Designing a minibinder for a Marinobacter lipoprotein

A leucine on the last helix of the target, an LPP20 family lipoprotein from Marinobacter, sits between glutamates and meets both helices of the starting binder. The binder has 86 residues, and its first helix also lies against a central helix of the target, while its first strand runs beside the target's N-terminal segment.

Target sequence: MIRTTVKLMAAAVTAGLFAGCAGNAPSEQQSSTSGLPAWVITPGKLVPEGALAATECVPANASMSILKSKSTALARATLAQQIQVNVQAMDKTYQDLTENGAESASGSTFSSVSKQVTDQMLNGAITERVDYIPGPNETTQFCSMVVMAPEQNRKIFEQIIDRSNRQMSPDNEALLYQEFRAKRAAEELEDALEG

Starting binder: DELEEEIRLLLILLLLVAKARAAEYAERGVEVFAPMYAYVDDDDNFHAGFEIESDDPDVDRELARFFRRIIRRARRRFRRILRRYQ

Modelled complex:
């Protein structure tokens, strides 16, 4: 039996935010707080409505070309997971919309097709920003932010709807699109860990 | 290959949850530095850990409790994944 070890190098660059000096008027620096720029901590806030963004970092221990390739690939994978969580929310909303209808949703109507669609379209996530960022313990990180533009997100959504082979009223499709584009709170993302 | 991909996606999701929670403190103006790591070793053991630095011990406790919870859920999911491939 050949076991293939999966090592996700989780160089955990997390949001480094400090509130200890809340009385000392660092108002505009609060948005970029603690020496970490906003595009690293909250990339989704820096993009147009309907766009998705993710930033991922790797230890800066290789050439810039290698670092950019690795951090970009990781950021695209994070976008894909954001999309999957939102598609799970679409499944729940669709199930609620159809519970009194002739057709009962299985709870995986859109999730069953979404991974293939997302994987096929992930190259549409464009690297918008890269930089060397200070990390913990005097380490340097190399970070890439990727952005999926609003029109590309719409195409992904439309492909998921198409492949689900479900008929949608315009009102129902709009509700599902709201789920697809939503920014999820941590508790909603945690529910996805259960599967 | 399918096992590796499923594990990789689980670890990415775990770290995404951790980042989302830390960002919610940022939105409330709370300064937190809370790195998390997670990986699976050559013997299929799940490893995860974190550190938290903040100026508010209540935030330290809240975030540590949350991180321990999501790690526990991720470890449980990892065991389910392994059972499907054994």
């Amino acid at each position: 039996m050949i076991r293939t070890t999966v090592k996700l190098m989780a160089a955990a660059v997390t949001a480094g935010l400090f509130a200890g000096c809340a009385g000392n008027a660092p108002s505009e620096q609060q948005s970029s707080t603690s020496g970490l720029p906003a595009w690293v901590i909250t990339p989704g806030k820096l993009v147009p409505e309907g766009a998705l963004a993710a930033t991922e970092c790797v230890p800066a221990n290789a050439s810039m070309s290698i670092l950019k390739s690795k951090s970009t690939a990781l950021a695209r994978a994070t976008l894909a997971q954001q999309i999957q969580v939102n598609v799970q929310a679409m499944d729940k909303t669709y199930q609620d919309l159809t519970e009194n209808g002739a057709e009962s949703a299985s709870g995986s109507t859109f999730s069953s097709v979404s991974k293939q669609v997302t994987d096929q379209m992930l190259n549409g996530a464009i690297t918008e920003r890269v930089d060397y960022i200070p990390g913990p313990n005097e380490t340097t990180q190399f970070c890439s932010m990727v952005v999926m533009a609003p029109e590309q997100n719409r195409k992904i959504f439309e492909q998921i709807i198409d492949r689900s082979n479900r008929q949608m009223s315009p009102d129902n499709e709009a509700l599902l699109y709201q789920e697809f584009r939503a920014k999820r709170a941590a508790e909603e993302l945690e529910d996805a860990l259960e599967g | 290959d399918e096992l590796e991909e499923e594990i990789r996606l689980l670890l990415i999701l775990l770290l995404l949850v951790a980042k989302a929670r830390a960002a919610e403190y940022a939105e409330r103006g709370v300064e937190v530095f809370a790195p998390m790591y997670a990986y699976v070793d050559d013997d299929d053991n799940f490893h995860a850990g974190f550190e938290i630095e903040s100026d508010d011990p209540d935030v330290d406790r809240e975030l540590a409790r949350f991180f321990r919870r999501i790690i526990r859920r991720a470890r449980r999911r990892f065991r389910r994944i392994l059972r499907r491939y054994q």

Every structure and effect on binding here comes from a structure prediction model, so treat each as a plausible guess and not a measurement. Each trial mutates the incumbent, the best binder so far, and mutations are carried forward only when the result ranks better.

Q: Trial 1 makes I12A in the binder's first helix. How does it rank?

A: It ranks worse. Binder I12 packs against target L8, L74, A77 and Q81, whereas alanine only grazes A77 and Q81. The small side chain probably leaves this largely hydrophobic patch underfilled.

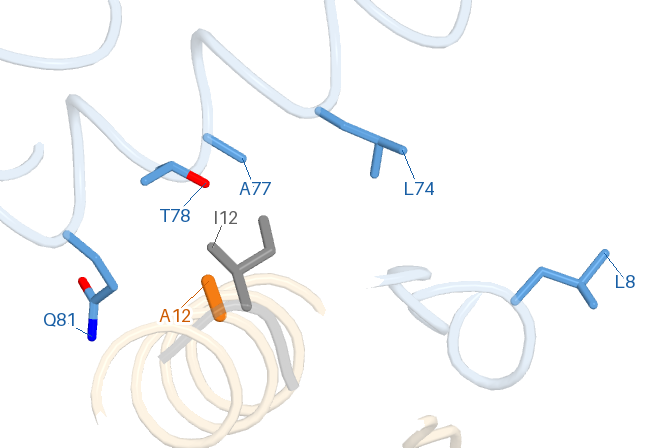
I12A is shown near target L8, L74, A77 and Q81, with the old side chain gray, the new one orange and target residues blue. In every panel, a dashed line is a polar contact in that particular model; the text follows the consensus of the predictions, so the two can differ.

Q: What does R73K, in the second helix, do in trial 2?

A: Predicted binding is improved, and R73K joins the incumbent. Like the arginine, the lysine rests against target E190 and E194 and forms salt bridges with them. The pose shifts and contacts with target R3, T4 and T5 are lost, so the contacts do not explain the gain.

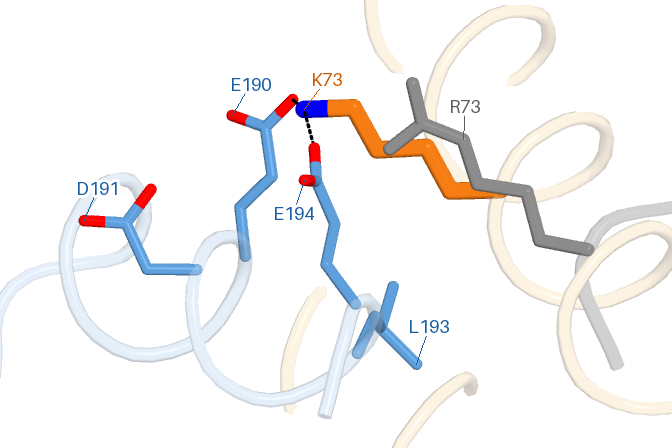
R73K is shown with target E190, D191, L193 and E194.

Q: Trial 3 shortens a first-helix side chain with L10A. What follows?

A: The design ranks about the same, and the incumbent stays. Binder L10 only brushes target Q81 and L193, and alanine still brushes L193 in a shifted pose. There seems to be little packing here to lose.

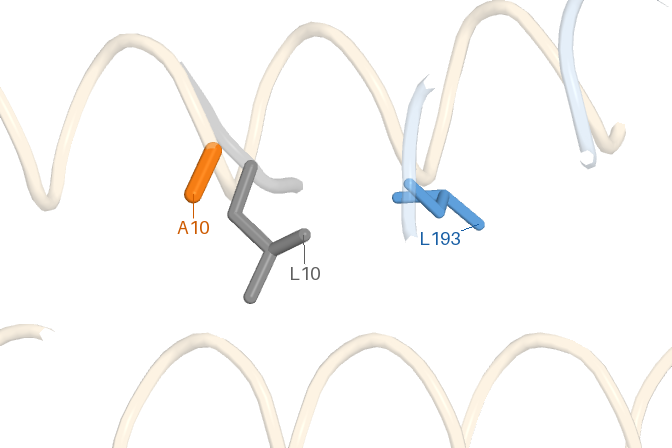
L10A is shown beside target L193.

Q: How does V32I, in the first strand, fare in trial 4?

A: Predicted binding is essentially unchanged, so valine stays. It has no steady target contact, and the slightly larger isoleucine, with a shift in pose, only skims target V13, T14 and A15.

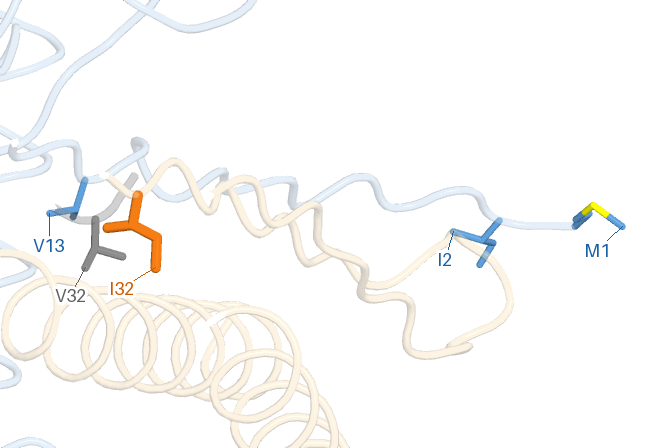
V32I is shown with target M1, I2 and V13.

Q: Trial 5 removes a charge from the first helix with E27Q. What is the effect?

A: The design ranks level with the incumbent and is not kept. Binder E27 forms a salt bridge with target K45, while glutamine lies against T42 and K45 without one. The pose also shifts, so the bridge may be dispensable or its loss offset by new packing.

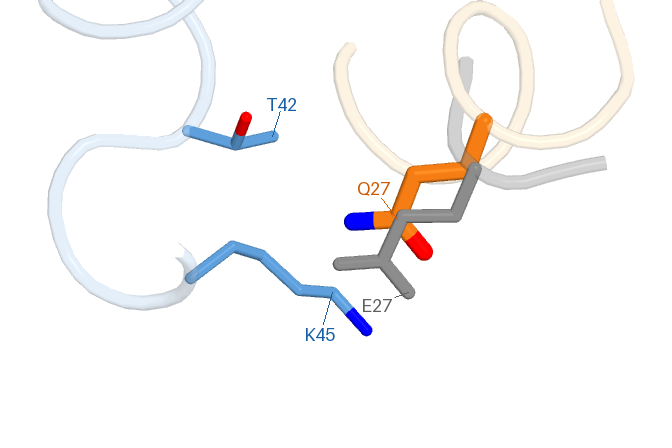
E27Q is shown with target T42 and K45.

Q: What comes of E51Y, in the second strand, in trial 6?

A: Predicted binding is reduced. Neither glutamate nor tyrosine makes steady contact with the target, so there is no direct explanation. The pose shifts and binder R8 leaves target L8, which suggests an indirect effect.

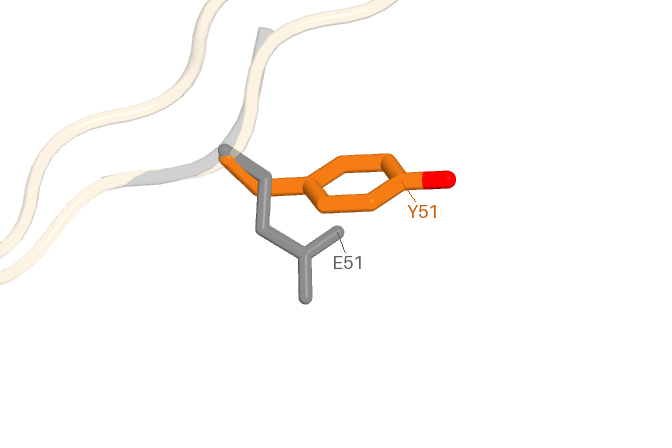
E51Y is shown with the old binder laid onto the new pose and no target residue close enough to draw.

Q: Trial 7 puts L13M in the first helix. How does it compare?

A: It ranks about the same, and leucine stays. Binder L13 sits against target A192 and L193, while methionine reaches V85, L189 and L193 in a shifted pose. Either hydrophobic side chain appears to suit this nonpolar surface.

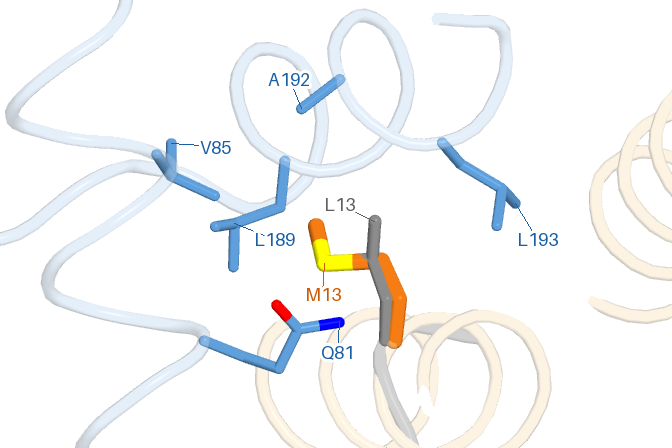
L13M is shown among target Q81, V85, L189, A192 and L193.

Q: Trial 8 combines F33I+M36G in the first strand. What happens?

A: The pair ranks better and is carried forward. Binder F33 contacts target L36 and P136, whereas isoleucine meets target F18 as the pose shifts. Binder M36 has no steady contact, and glycine lightly touches target V13. Smaller side chains may let the strand settle against the target, but neither mutation can be credited alone.

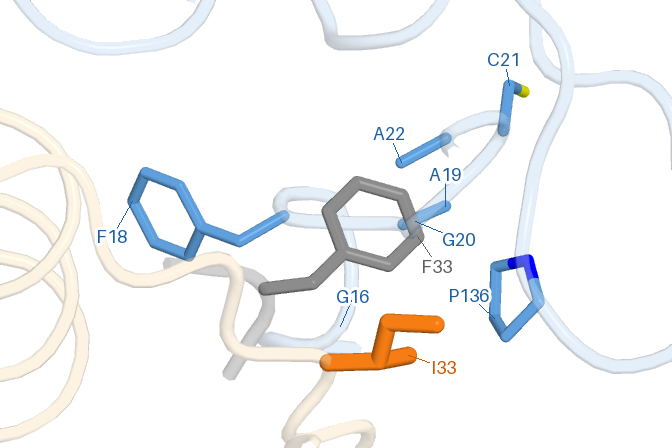
F33I is shown with target residues including G16, F18, A19 and P136.

Q: Where does P35F, in the same strand, rank in trial 9?

A: It ranks about level, so the incumbent stands. Proline and phenylalanine both lean on target P136, and the aromatic ring finds no new partner.

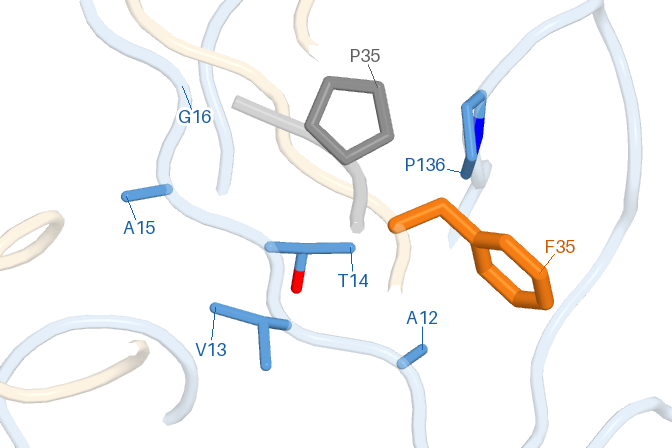
P35F is shown with target A12 through G16 and P136.

Q: Trial 10 adds a charge to the first helix with L13D. What is the result?

A: Predicted binding is reduced. Aspartate hydrogen-bonds to target Q81 and still touches L193, but gives up leucine's contact with A192. As the pose shifts, binder L9 loses target Q81 and binder L16 loses target L189, although other contacts form. Since methionine is tolerated here, the likely cost is placing a charge against a nonpolar surface.

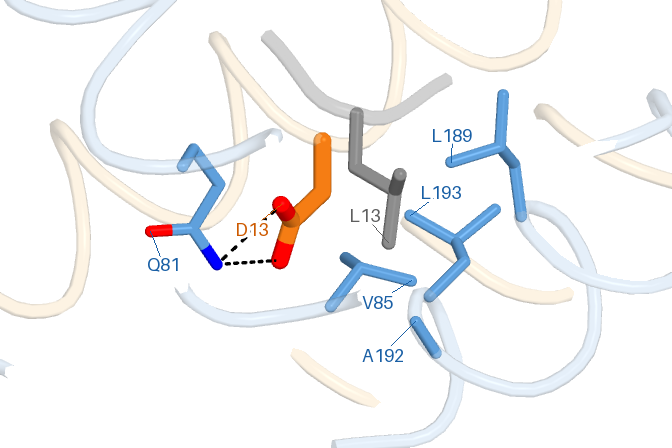
L13D is shown among target Q81, V85, L189, A192 and L193.

Q: How does E4D+A22S, in the first helix, do in trial 11?

A: It ranks worse. In the incumbent, binder E4 touches target L8, and the shorter aspartate has no steady contact. Binder position 22 has none as either alanine or serine. Both new residues favor helices less than those they replace, which may contribute, but their effects are not separated.

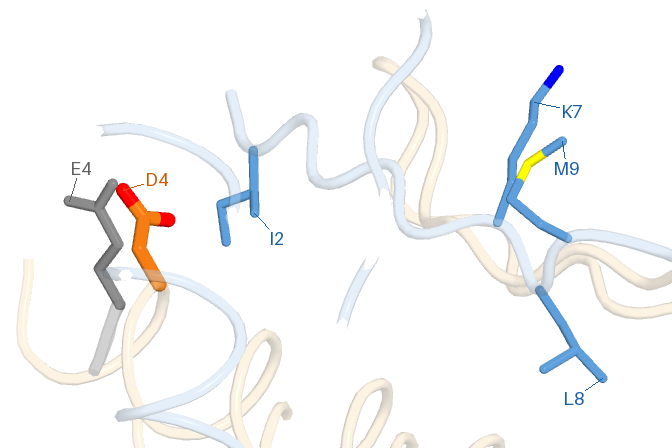
E4D is shown with target I2, K7, L8 and M9.

Q: Trial 12 pairs a first-helix mutation with a first-strand one, L9E+P35F. How does it rank?

A: It ranks better, and both mutations enter the incumbent. Binder E9 keeps leucine's packing against target Q81, loses the backbone hydrogen bond to it and gains a salt bridge with target K115. Binder F35 touches target A11 as well as P136, and binder V32 gains a backbone hydrogen bond with target G16. P35F alone makes no clear difference in trial 9, so the gain probably depends on L9E, by itself or together with the phenylalanine.

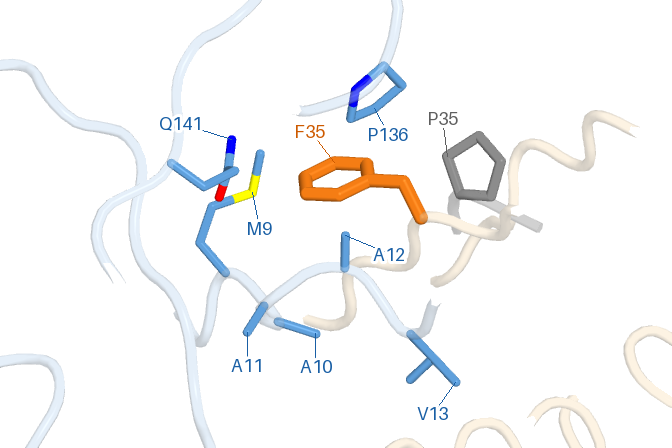
P35F is shown with target M9 through V13, P136 and Q141.

Q: What does R21Y+E24A, in the first helix, do in trial 13?

A: Predicted binding is about the same, and the pair is set aside. Tyrosine keeps arginine's contact with target A186, reaches E187 and hydrogen-bonds to E190. Alanine loses the hydrogen bond from binder E24 to the backbone of target A186. A gain and a loss may cancel, or both may matter little.

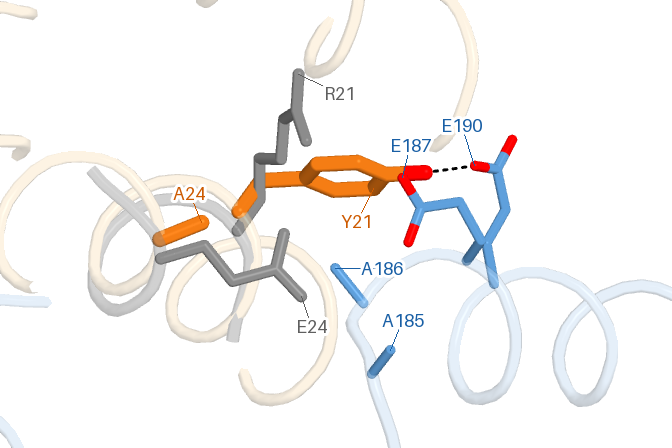
R21Y+E24A is shown with target A185, A186, E187 and E190.

Q: Trial 14 makes L14E in the first helix. What is the outcome?

A: The design ranks far worse. Binder L14 packs against target L193, which glutamate hardly reaches. A carboxylate is a poor partner for leucine, and repulsion from target E190 and E194 or disturbed packing within the binder could add to the cost.

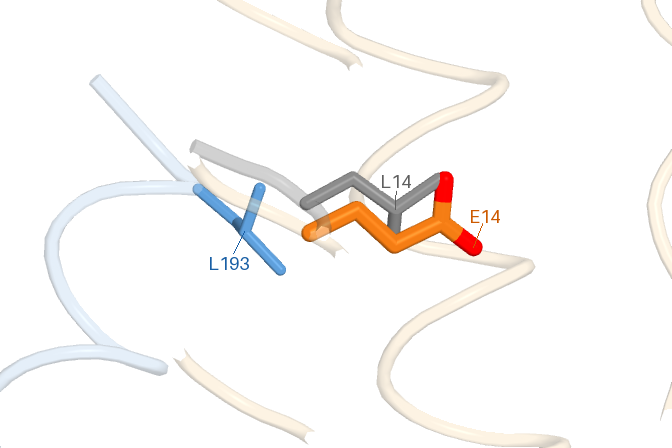
L14E is shown beside target L193.

Q: How does E9A+V17L, also in the first helix, compare in trial 15?

A: Predicted binding is reduced. Alanine loses the salt bridge to target K115 and most of the contact with Q81. Leucine adds target A186 to valine's contacts with L189, E190 and L193, but binder L14 and I70 both come away from target L193. The missing charge, crowding by the larger side chain, or both could be responsible.

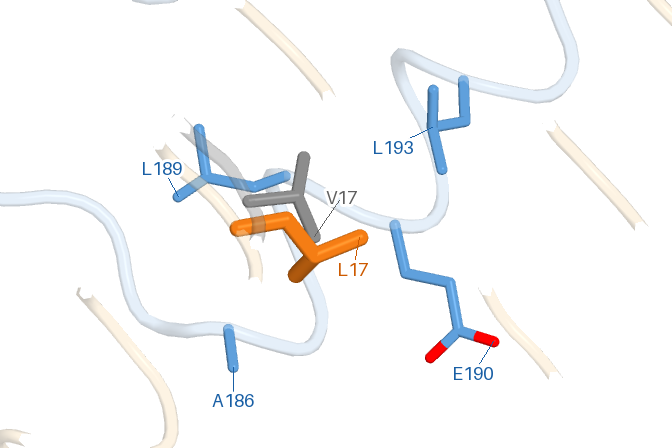
V17L is shown with target A186, L189, E190 and L193.

Q: Trial 16 makes V32I in the first strand of the current incumbent. What happens?

A: It ranks better and is kept. Valine makes backbone hydrogen bonds with target A15 and G16, while isoleucine retains only the pairing with G16, and binder V40 loses its pairing with target V6. These contacts do not account for the improvement. The same mutation is neutral in trial 4, so its effect appears to depend on the mutations adopted since.

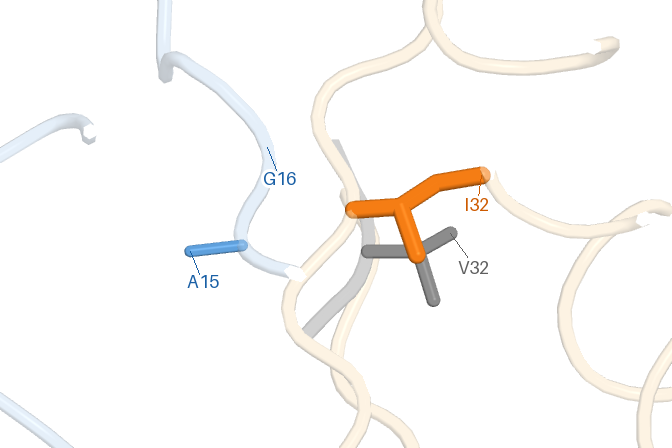
V32I is shown with target A15 and G16.

Q: Trial 17 changes the first strand and second helix with G36M+R69M. How does it fare?

A: It ranks worse. Binder G36 lightly touches target A10, A11 and A12, and methionine only A10. Binder M69 lies against target E190 but cannot make arginine's salt bridge, and binder I70 loses its contact with that glutamate. The lost charge pair is a plausible cause, though added bulk in the strand may also matter.

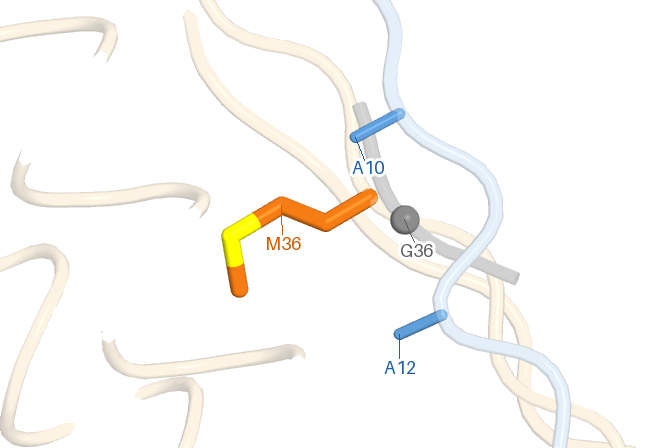
G36M is shown with target A10 and A12.

The best design overall comes from trial 16 and carries L9E+V32I+F33I+P35F+M36G+R73K. It ranks far better than the start, and its interface is predicted with confidence.

Final binder: DELEEEIRELLILLLLVAKARAAEYAERGVEIIAFGYAYVDDDDNFHAGFEIESDDPDVDRELARFFRRIIRKARRRFRRILRRYQ

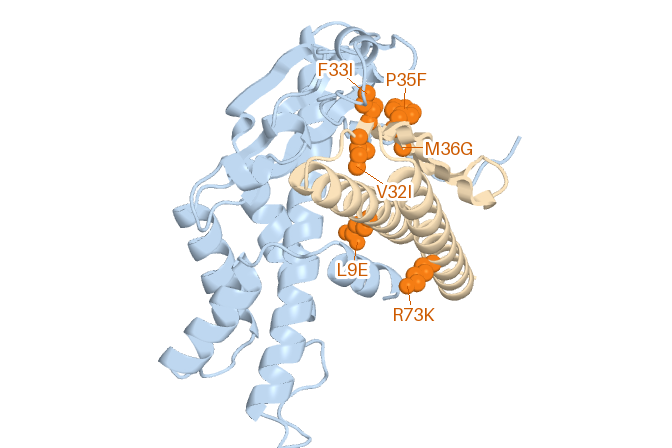
The whole final complex is shown with the target pale blue, the binder pale orange and side chains that differ from the start as orange spheres.

The predictions favor a hydrophobic face on the binder's first helix, with I12 against target A77 and Q81, and L13, L14, L16 and V17 around target L189 and L193. Binder position 12 prefers isoleucine's bulk to alanine, and position 13 accepts leucine or methionine. Avoid acidic side chains at 13 and especially at 14.

Around that face, the predictions favor complementary charges: binder E9 toward target K115, and binder R69 and K73 toward the acidic patch of target E190 and E194, with lysine preferred to arginine at 73. Removing the charge at binder position 9 or 69 looks risky, although each removal is tested only alongside another mutation.

Along the first strand, the favored design pairs the backbones of binder I32 and A34 with target G16 and T14. It combines isoleucines at 32 and 33, phenylalanine at 35 and glycine at 36, which are best treated as a set because their predicted benefit appears only in combination with other mutations.